Biochemist: The target is a bacterial MPN domain-containing protein: MKELPLSERPYEKCLRYGPEALSDSELLAVVIRTGSRGEKAVDLARKVLGSLPQKNLGGLFQVSLKQLQEIRGIGKVKAVQLKCMAEFTKRMVRCSMPLEQLKCSEPEQVAAYYCQQMRFLETEQVLLLVLDGKNAVIQEIVISNGSFNASVASPREIFYNALKHRAVSILLLHNHPSGDPSPSREDMLLTKRIRDVGQMIGIELVDHIVIGDNRYTSFRESGYL

The starting binder is a nanobody: QVQLQESGGGLVQAGGSLRLSCAASGRTSSIQNVGWFRQAPGKEREFVAAIFVRIGKTKYVDSVKGRFTISRDNSKNTVYLEMNSLKPEDTAVYYCGANRVYPLNPGDESLYEYWGQGTQVTVSS

Folding the sequences together gives this model.
Amino acid sequence: MKELPLSERPYEKCLRYGPEALSDSELLAVVIRTGSRGEKAVDLARKVLGSLPQKNLGGLFQVSLKQLQEIRGIGKVKAVQLKCMAEFTKRMVRCSMPLEQLKCSEPEQVAAYYCQQMRFLETEQVLLLVLDGKNAVIQEIVISNGSFNASVASPREIFYNALKHRAVSILLLHNHPSGDPSPSREDMLLTKRIRDVGQMIGIELVDHIVIGDNRYTSFRESGYL
Amino acid sequence: QVQLQESGGGLVQAGGSLRLSCAASGRTSSIQNVGWFRQAPGKEREFVAAIFVRIGKTKYVDSVKGRFTISRDNSKNTVYLEMNSLKPEDTAVYYCGANRVYPLNPGDESLYEYWGQGTQVTVSS
Repeated sequence: MKELPLSERPYEKCLRYGPEALSDSELLAVVIRTGSRGEKAVDLARKVLGSLPQKNLGGLFQVSLKQLQEIRGIGKVKAVQLKCMAEFTKRMVRCSMPLEQLKCSEPEQVAAYYCQQMRFLETEQVLLLVLDGKNAVIQEIVISNGSFNASVASPREIFYNALKHRAVSILLLHNHPSGDPSPSREDMLLTKRIRDVGQMIGIELVDHIVIGDNRYTSFRESGYL
Repeated sequence: QVQLQESGGGLVQAGGSLRLSCAASGRTSSIQNVGWFRQAPGKEREFVAAIFVRIGKTKYVDSVKGRFTISRDNSKNTVYLEMNSLKPEDTAVYYCGANRVYPLNPGDESLYEYWGQGTQVTVSS
């Protein structure tokens, strides 16, 4: 079961060209190491990838151990390995970029951080990030475990929390469980009001970021601020 | 609601240049991101380049950095891929894709909402 030419084996390909040269199937093959009896690890990895939700690596966060074991060639051990890999990924994102090191002037970085954490939420959550003069997060405040709207995310509520925690500036963030991060007209109007109040009292709204399924909207970068 | 049409493909000698166009029609004001992908025979579709059209931010796969340039013509709703120093390995069908929101990974083809039909680029040695 070591039949691939040396240059096509995922392990050797990685050593020669780096991990970025590997396909998703090849990356999975490295993790599971061996195939099942009569099957190469790469071919088993293709079956795993094809069985995941949306047929991509992100599906590993959503499948159960039982669902993985329904794949021919994936037993208890390999299913645990795959789920642990997903858990390692989640923990490494949290450890390698602690919240204090997150630079909120870079919307792509903020979106990447919160997209991974919020994809496990079944409901909407509205967060206020309290920032210092270097756009680093001082405090993370849950404003609502519900939709972004005027009754829960009013300028009064936002700036009460901002002032209480001595914000230099603020960033708003919420997720859409639907996966579509497109802001509504109400989101646009409420965000503008919060920005205008912030300008008047000297606490800038740096951005409003809406998190979807591996997608995001940055109000600042989209020209809505 | 958005239609994409690629053009500008063809046959070119190694070392030559081509400019591909991705023309958008329909509700084009909603487009925030355009990406170019390519697929060689027997291979998976791979990312080439992307542009975040409003802010002009660009991303490239390493194999084309310095040779390919993605750009936008604001007046024509058209995104270009200028390909210089072409190699036989660049031979593929080139597809453009578009999004109304920013993909976290512009290289992930599954995140693209709209696609063109593709244009063939062939680089002879």

Where do they meet?

Structural biologist: The nanobody's CDR3 lies along the target strand around Y216 and reaches the helix carrying A111, A112 and C115. CDR2 meets target E108 and the stretch from E221 to G223. Numbering is sequential along each chain, not an antibody scheme. All structures and binding changes here are predicted, not measured.

Biochemist: The first round swaps in K59V and L104H. Binder K59 forms a salt bridge with target E108, while L104 nestles against target A111, A112, C115, N214 and Y216, with a backbone hydrogen bond to N214. Does binding get worse or better?

Structural biologist: Much worse, by prediction, so the starting design remains our reference, the best so far. No reliable pose emerges. Losing a charge pair or burying a polar ring could each be responsible.

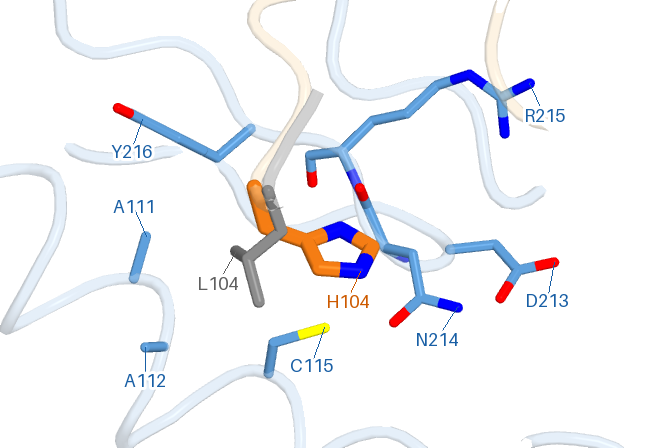
L104H overlaid on the earlier pose, with the old side chain gray, the new one orange, and target residues including A111, C115 and Y216 blue. The close-ups each come from a single predicted structure, whose polar contacts are dashed; the text follows the consensus of the predictions, so the two can differ.

Biochemist: Binder R54 touches target S222 and G223, hydrogen-bonding to the S222 backbone, and binder L111 rests on target N214 and R215. Would R54L with L111Y outcompete the reference?

Structural biologist: No, it is expected to lose heavily. The variant cannot be placed with confidence, so contacts cannot tell us which swap hurts.

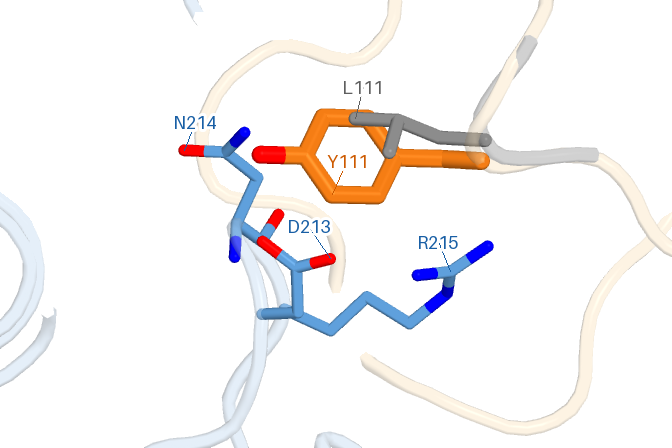
L111Y overlaid on the earlier pose, beside target D213, N214 and R215.

Biochemist: Binder Y102 lies against target Y216 and E221, hydrogen-bonding to both backbones, and L104 covers the patch around target A112. How do Y102A and L104Y affect recognition?

Structural biologist: Predicted recognition suffers badly, with no dependable binding mode. Alanine may remove useful ring packing, while tyrosine may crowd the leucine's site.

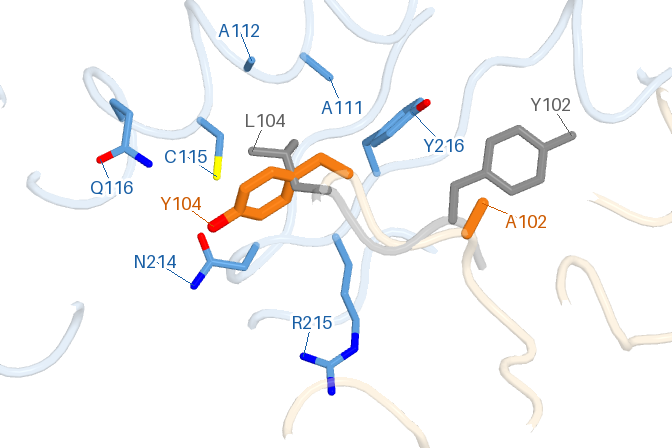
Y102A and L104Y overlaid on the earlier pose, near target A112, C115 and Y216.

Biochemist: Y102F removes only the hydroxyl from that ring beside target Y216 and E221. Is it a gain or a loss?

Structural biologist: A predicted gain, and it becomes the reference. Binder F102 keeps the backbone pairing with target Y216 and contacts Y216, E221 and S222. The hydrogen bond to the E221 backbone disappears, suggesting that it did not repay the cost of accommodating the hydroxyl.

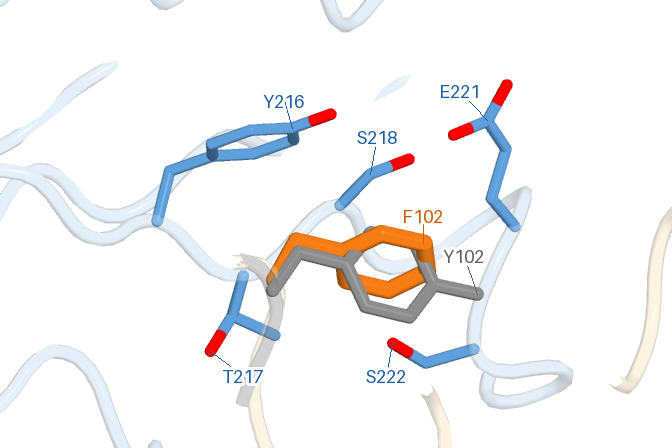
Y102F beside target Y216, E221 and S222.

Biochemist: Next come F102L and L111F, replacing that ring on target Y216, E221 and S222, and the leucine on target N214 and R215. Is binding better or worse?

Structural biologist: Far worse in the prediction, which finds no convincing pose. Binder position 102 may need a flat ring, though the added bulk at 111 could also matter.

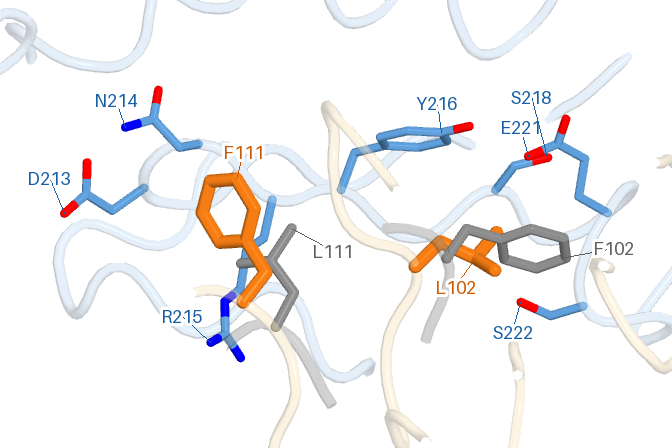
F102L and L111F with target N214, R215, Y216 and E221.

Biochemist: Binder F52 only grazes target E108 and Y216, while R54 sits against target S222 and G223. Would F52W with R54Y outcompete the reference?

Structural biologist: Yes, it is predicted to, and both swaps carry forward. Binder W52 presses against target E108 and E221 and hydrogen-bonds to E221. Y54 still covers S222 and G223, without arginine's hydrogen bond. Elsewhere, binder Q32 gains a hydrogen bond to target Y224, and binder K57 a salt bridge to E221. Tryptophan's larger ring and NH donor plausibly suit this acidic patch, but neither swap is tested alone.

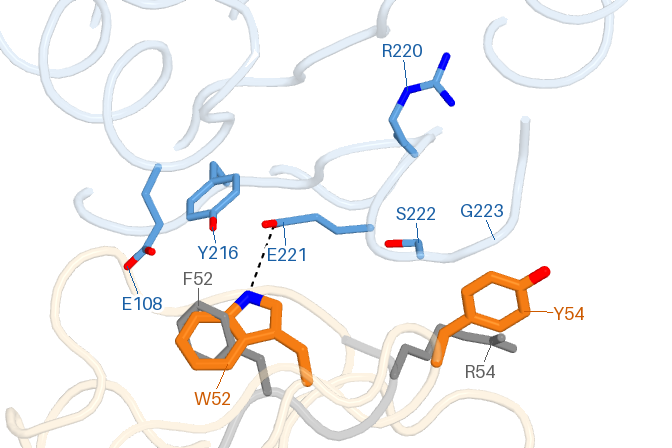
F52W and R54Y with target E108, E221, S222 and G223.

Biochemist: How does Y54D, replacing the ring over target S222 and G223, affect recognition?

Structural biologist: Modelled recognition suffers greatly. Binder D54 touches only S222. Aspartate offers less surface, and its charge is probably unwelcome near target E221.

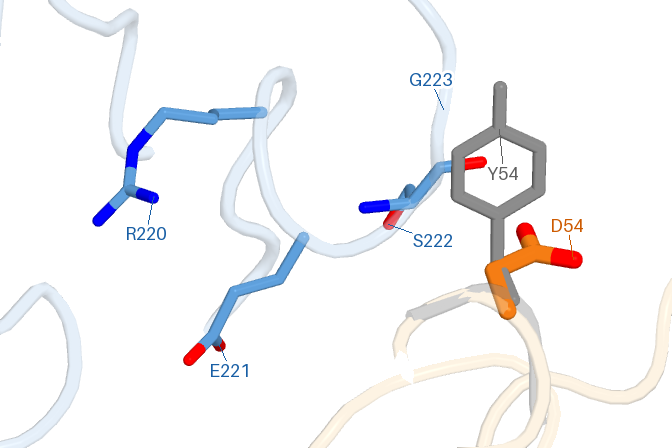
Y54D beside target E221, S222 and G223.

Biochemist: Binder N99 has no steady target contact, and F102 lies against target Y216 and E221. Is N99L with F102H a gain or a loss?

Structural biologist: A computed gain, giving a new reference. Binder H102 keeps the backbone pairing, touches target Y216, T217, S218 and E221, and hydrogen-bonds to S222. Binder L99 just brushes target R215, against which binder L111 gains packing. A compact, polar ring may suit these small polar neighbours, though L99 could contribute too.

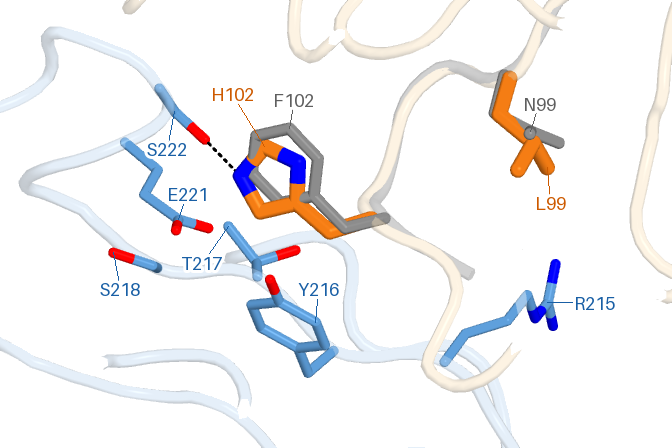
N99L and F102H with target R215, Y216, S218 and S222.

Biochemist: H102Y restores the original tyrosine in place of that histidine, which spans target Y216 to S218 and reaches E221 and S222. Does binding get worse or better?

Structural biologist: Much worse, the prediction says. Binder Y102 keeps the backbone pairing and hydrogen-bonds to target E221 and S222, but loses T217 and S218, and binder W52 loses its bond to E221. The longer side chain seems to disturb its neighbours despite making bonds of its own.

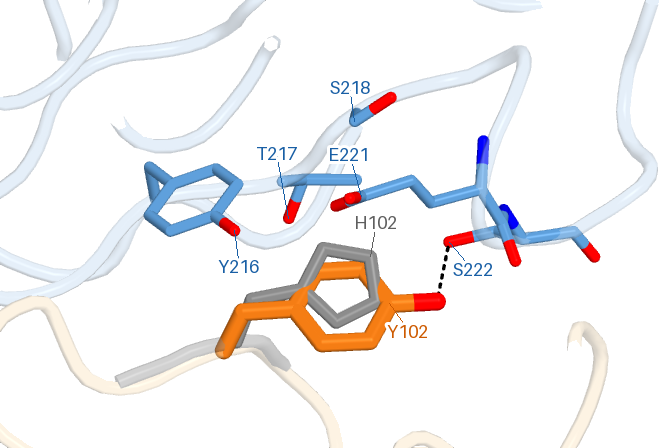
H102Y among target Y216, T217, S218, E221 and S222.

Biochemist: In the reference, binder Y54 covers target E221, S222 and G223, and binder E113 forms a salt bridge with target R215. Would Y54D with E113Y outcompete it?

Structural biologist: No, it is expected to fall far behind, and its placement is uncertain. Y54D already looks harmful alone, and removing the salt bridge may add to the damage.

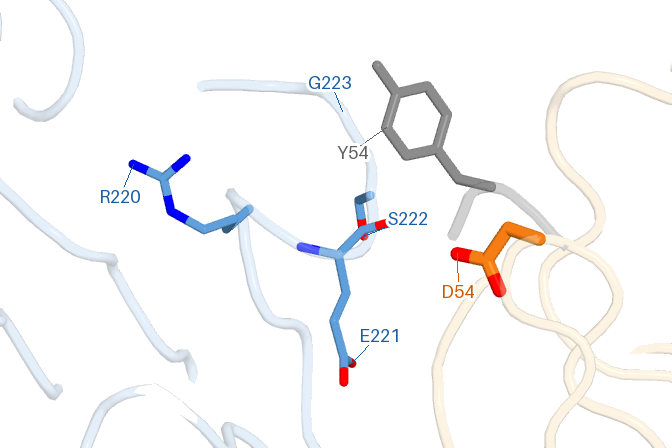
Y54D near target R220, E221, S222 and G223.

Biochemist: What do L104P and E113Y do to recognition? They replace the leucine whose backbone bonds to target N214 and the glutamate paired with target R215.

Structural biologist: Predicted recognition drops sharply, leaving no trustworthy pose. Proline lacks a backbone NH and leucine's reach, so it could spoil both bonding and packing. Its effect cannot be separated from the lost charge pair.

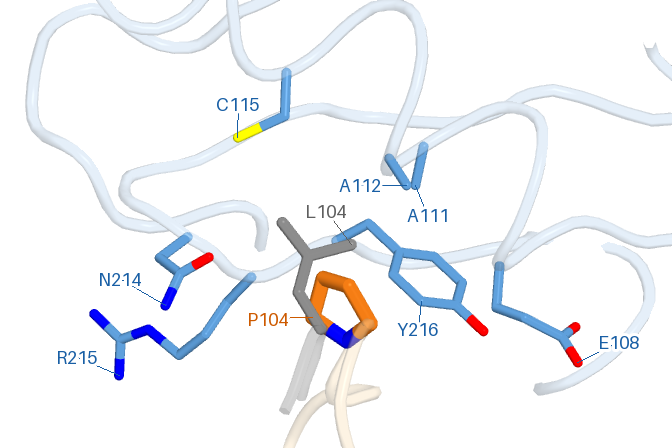
L104P beside target A111, A112, C115 and N214.

Biochemist: Binder V101 touches target P181, S182 and R215, next to H102 on the target's Y216 strand. Is V101T with H102Y a gain or a loss?

Structural biologist: A large predicted loss. Binder T101 keeps target P181 and S182 but loses R215. Y102 hydrogen-bonds to target E221 and S222 but misses S218, and binder W52 again loses its bond to E221. Tyrosine alone could explain this, so threonine's share is unclear.

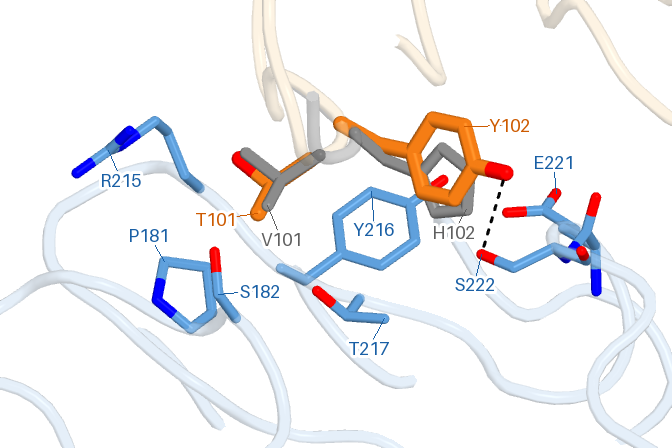
V101T and H102Y with target P181, S182, R215 and Y216.

Biochemist: V101L and H102F change the same valine by target P181 and the histidine bonded to target S222. Is binding better or worse?

Structural biologist: Far worse, as computed, with no credible pose to inspect. Phenylalanine cannot make histidine's side-chain hydrogen bond, but it serves well earlier, so crowding by leucine is also a suspect.

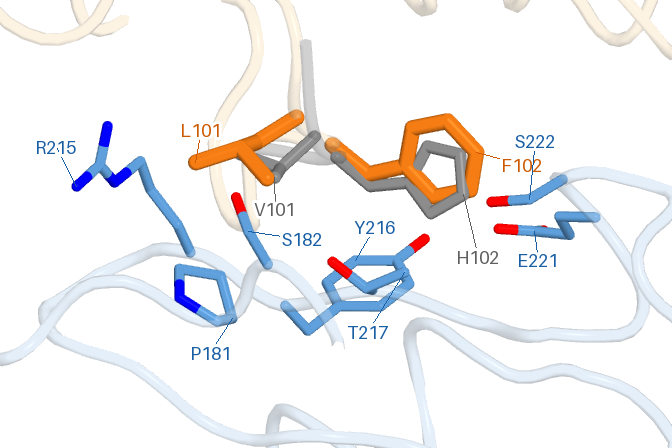
V101L and H102F with target P181, R215, Y216 and S222.

Biochemist: Binder L104 sits among target A111, A112, C115, N214 and Y216, and binder L111 on target N214 and R215. Would L104Y with L111V outcompete the reference?

Structural biologist: No, it is predicted to lose by a wide margin. Binder Y104 keeps leucine's contacts and adds target R215, hydrogen-bonding to its backbone, while binder V111 loses target N214. These contacts do not readily explain so large a drop.

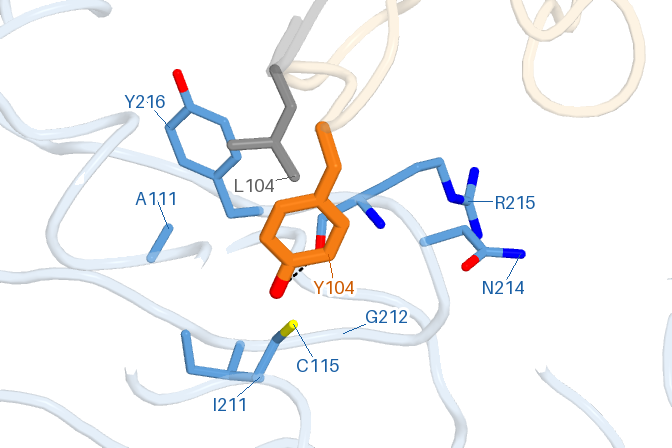
L104Y among target A111, C115, N214, R215 and Y216.

Biochemist: Which design comes out best overall?

Structural biologist: The one carrying F52W, R54Y, N99L and Y102H. It has a confidently modelled interface and is predicted to bind far better than the start: QVQLQESGGGLVQAGGSLRLSCAASGRTSSIQNVGWFRQAPGKEREFVAAIWVYIGKTKYVDSVKGRFTISRDNSKNTVYLEMNSLKPEDTAVYYCGALRVHPLNPGDESLYEYWGQGTQVTVSS

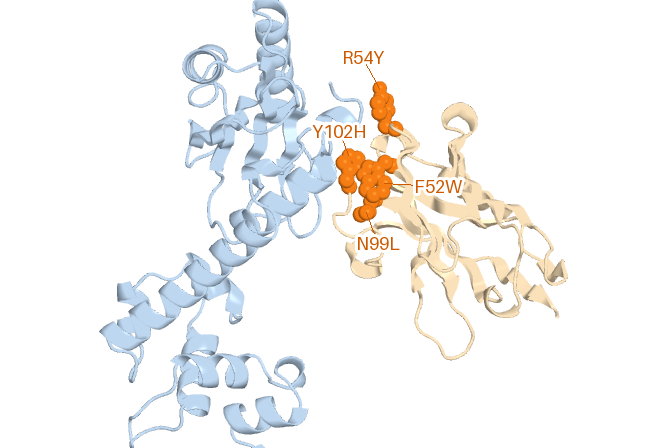
The whole final complex, with the target pale blue, the binder pale orange and side chains that differ from the start as orange spheres.

Biochemist: So what does this target want from a binder?

Structural biologist: The predictions favor a CDR3 anchored by backbone hydrogen bonds from binder positions 102 and 104 to target Y216 and N214. At 102 they prefer a compact ring, with histidine in the best design. Around it they retain modest hydrophobic side chains: binder L104 against the helix, V101 by target P181, and L111 over target N214 and R215. Those positions change only in paired swaps, so their individual needs are less certain.

In CDR2, they favor W52 and Y54 together, supplying a hydrogen-bond donor and aromatic cover around target E221 to G223. The best design also matches charges, with binder K57 and K59 facing target E108, K57 also reaching E221, and binder E113 facing target R215.

They argue against aspartate at binder position 54 and tyrosine at 102 and, more tentatively, against removing the ring at 102 or putting histidine, tyrosine or proline at 104. Here, an extra hydrogen bond appears to help predicted binding only when the side chain making it also fits.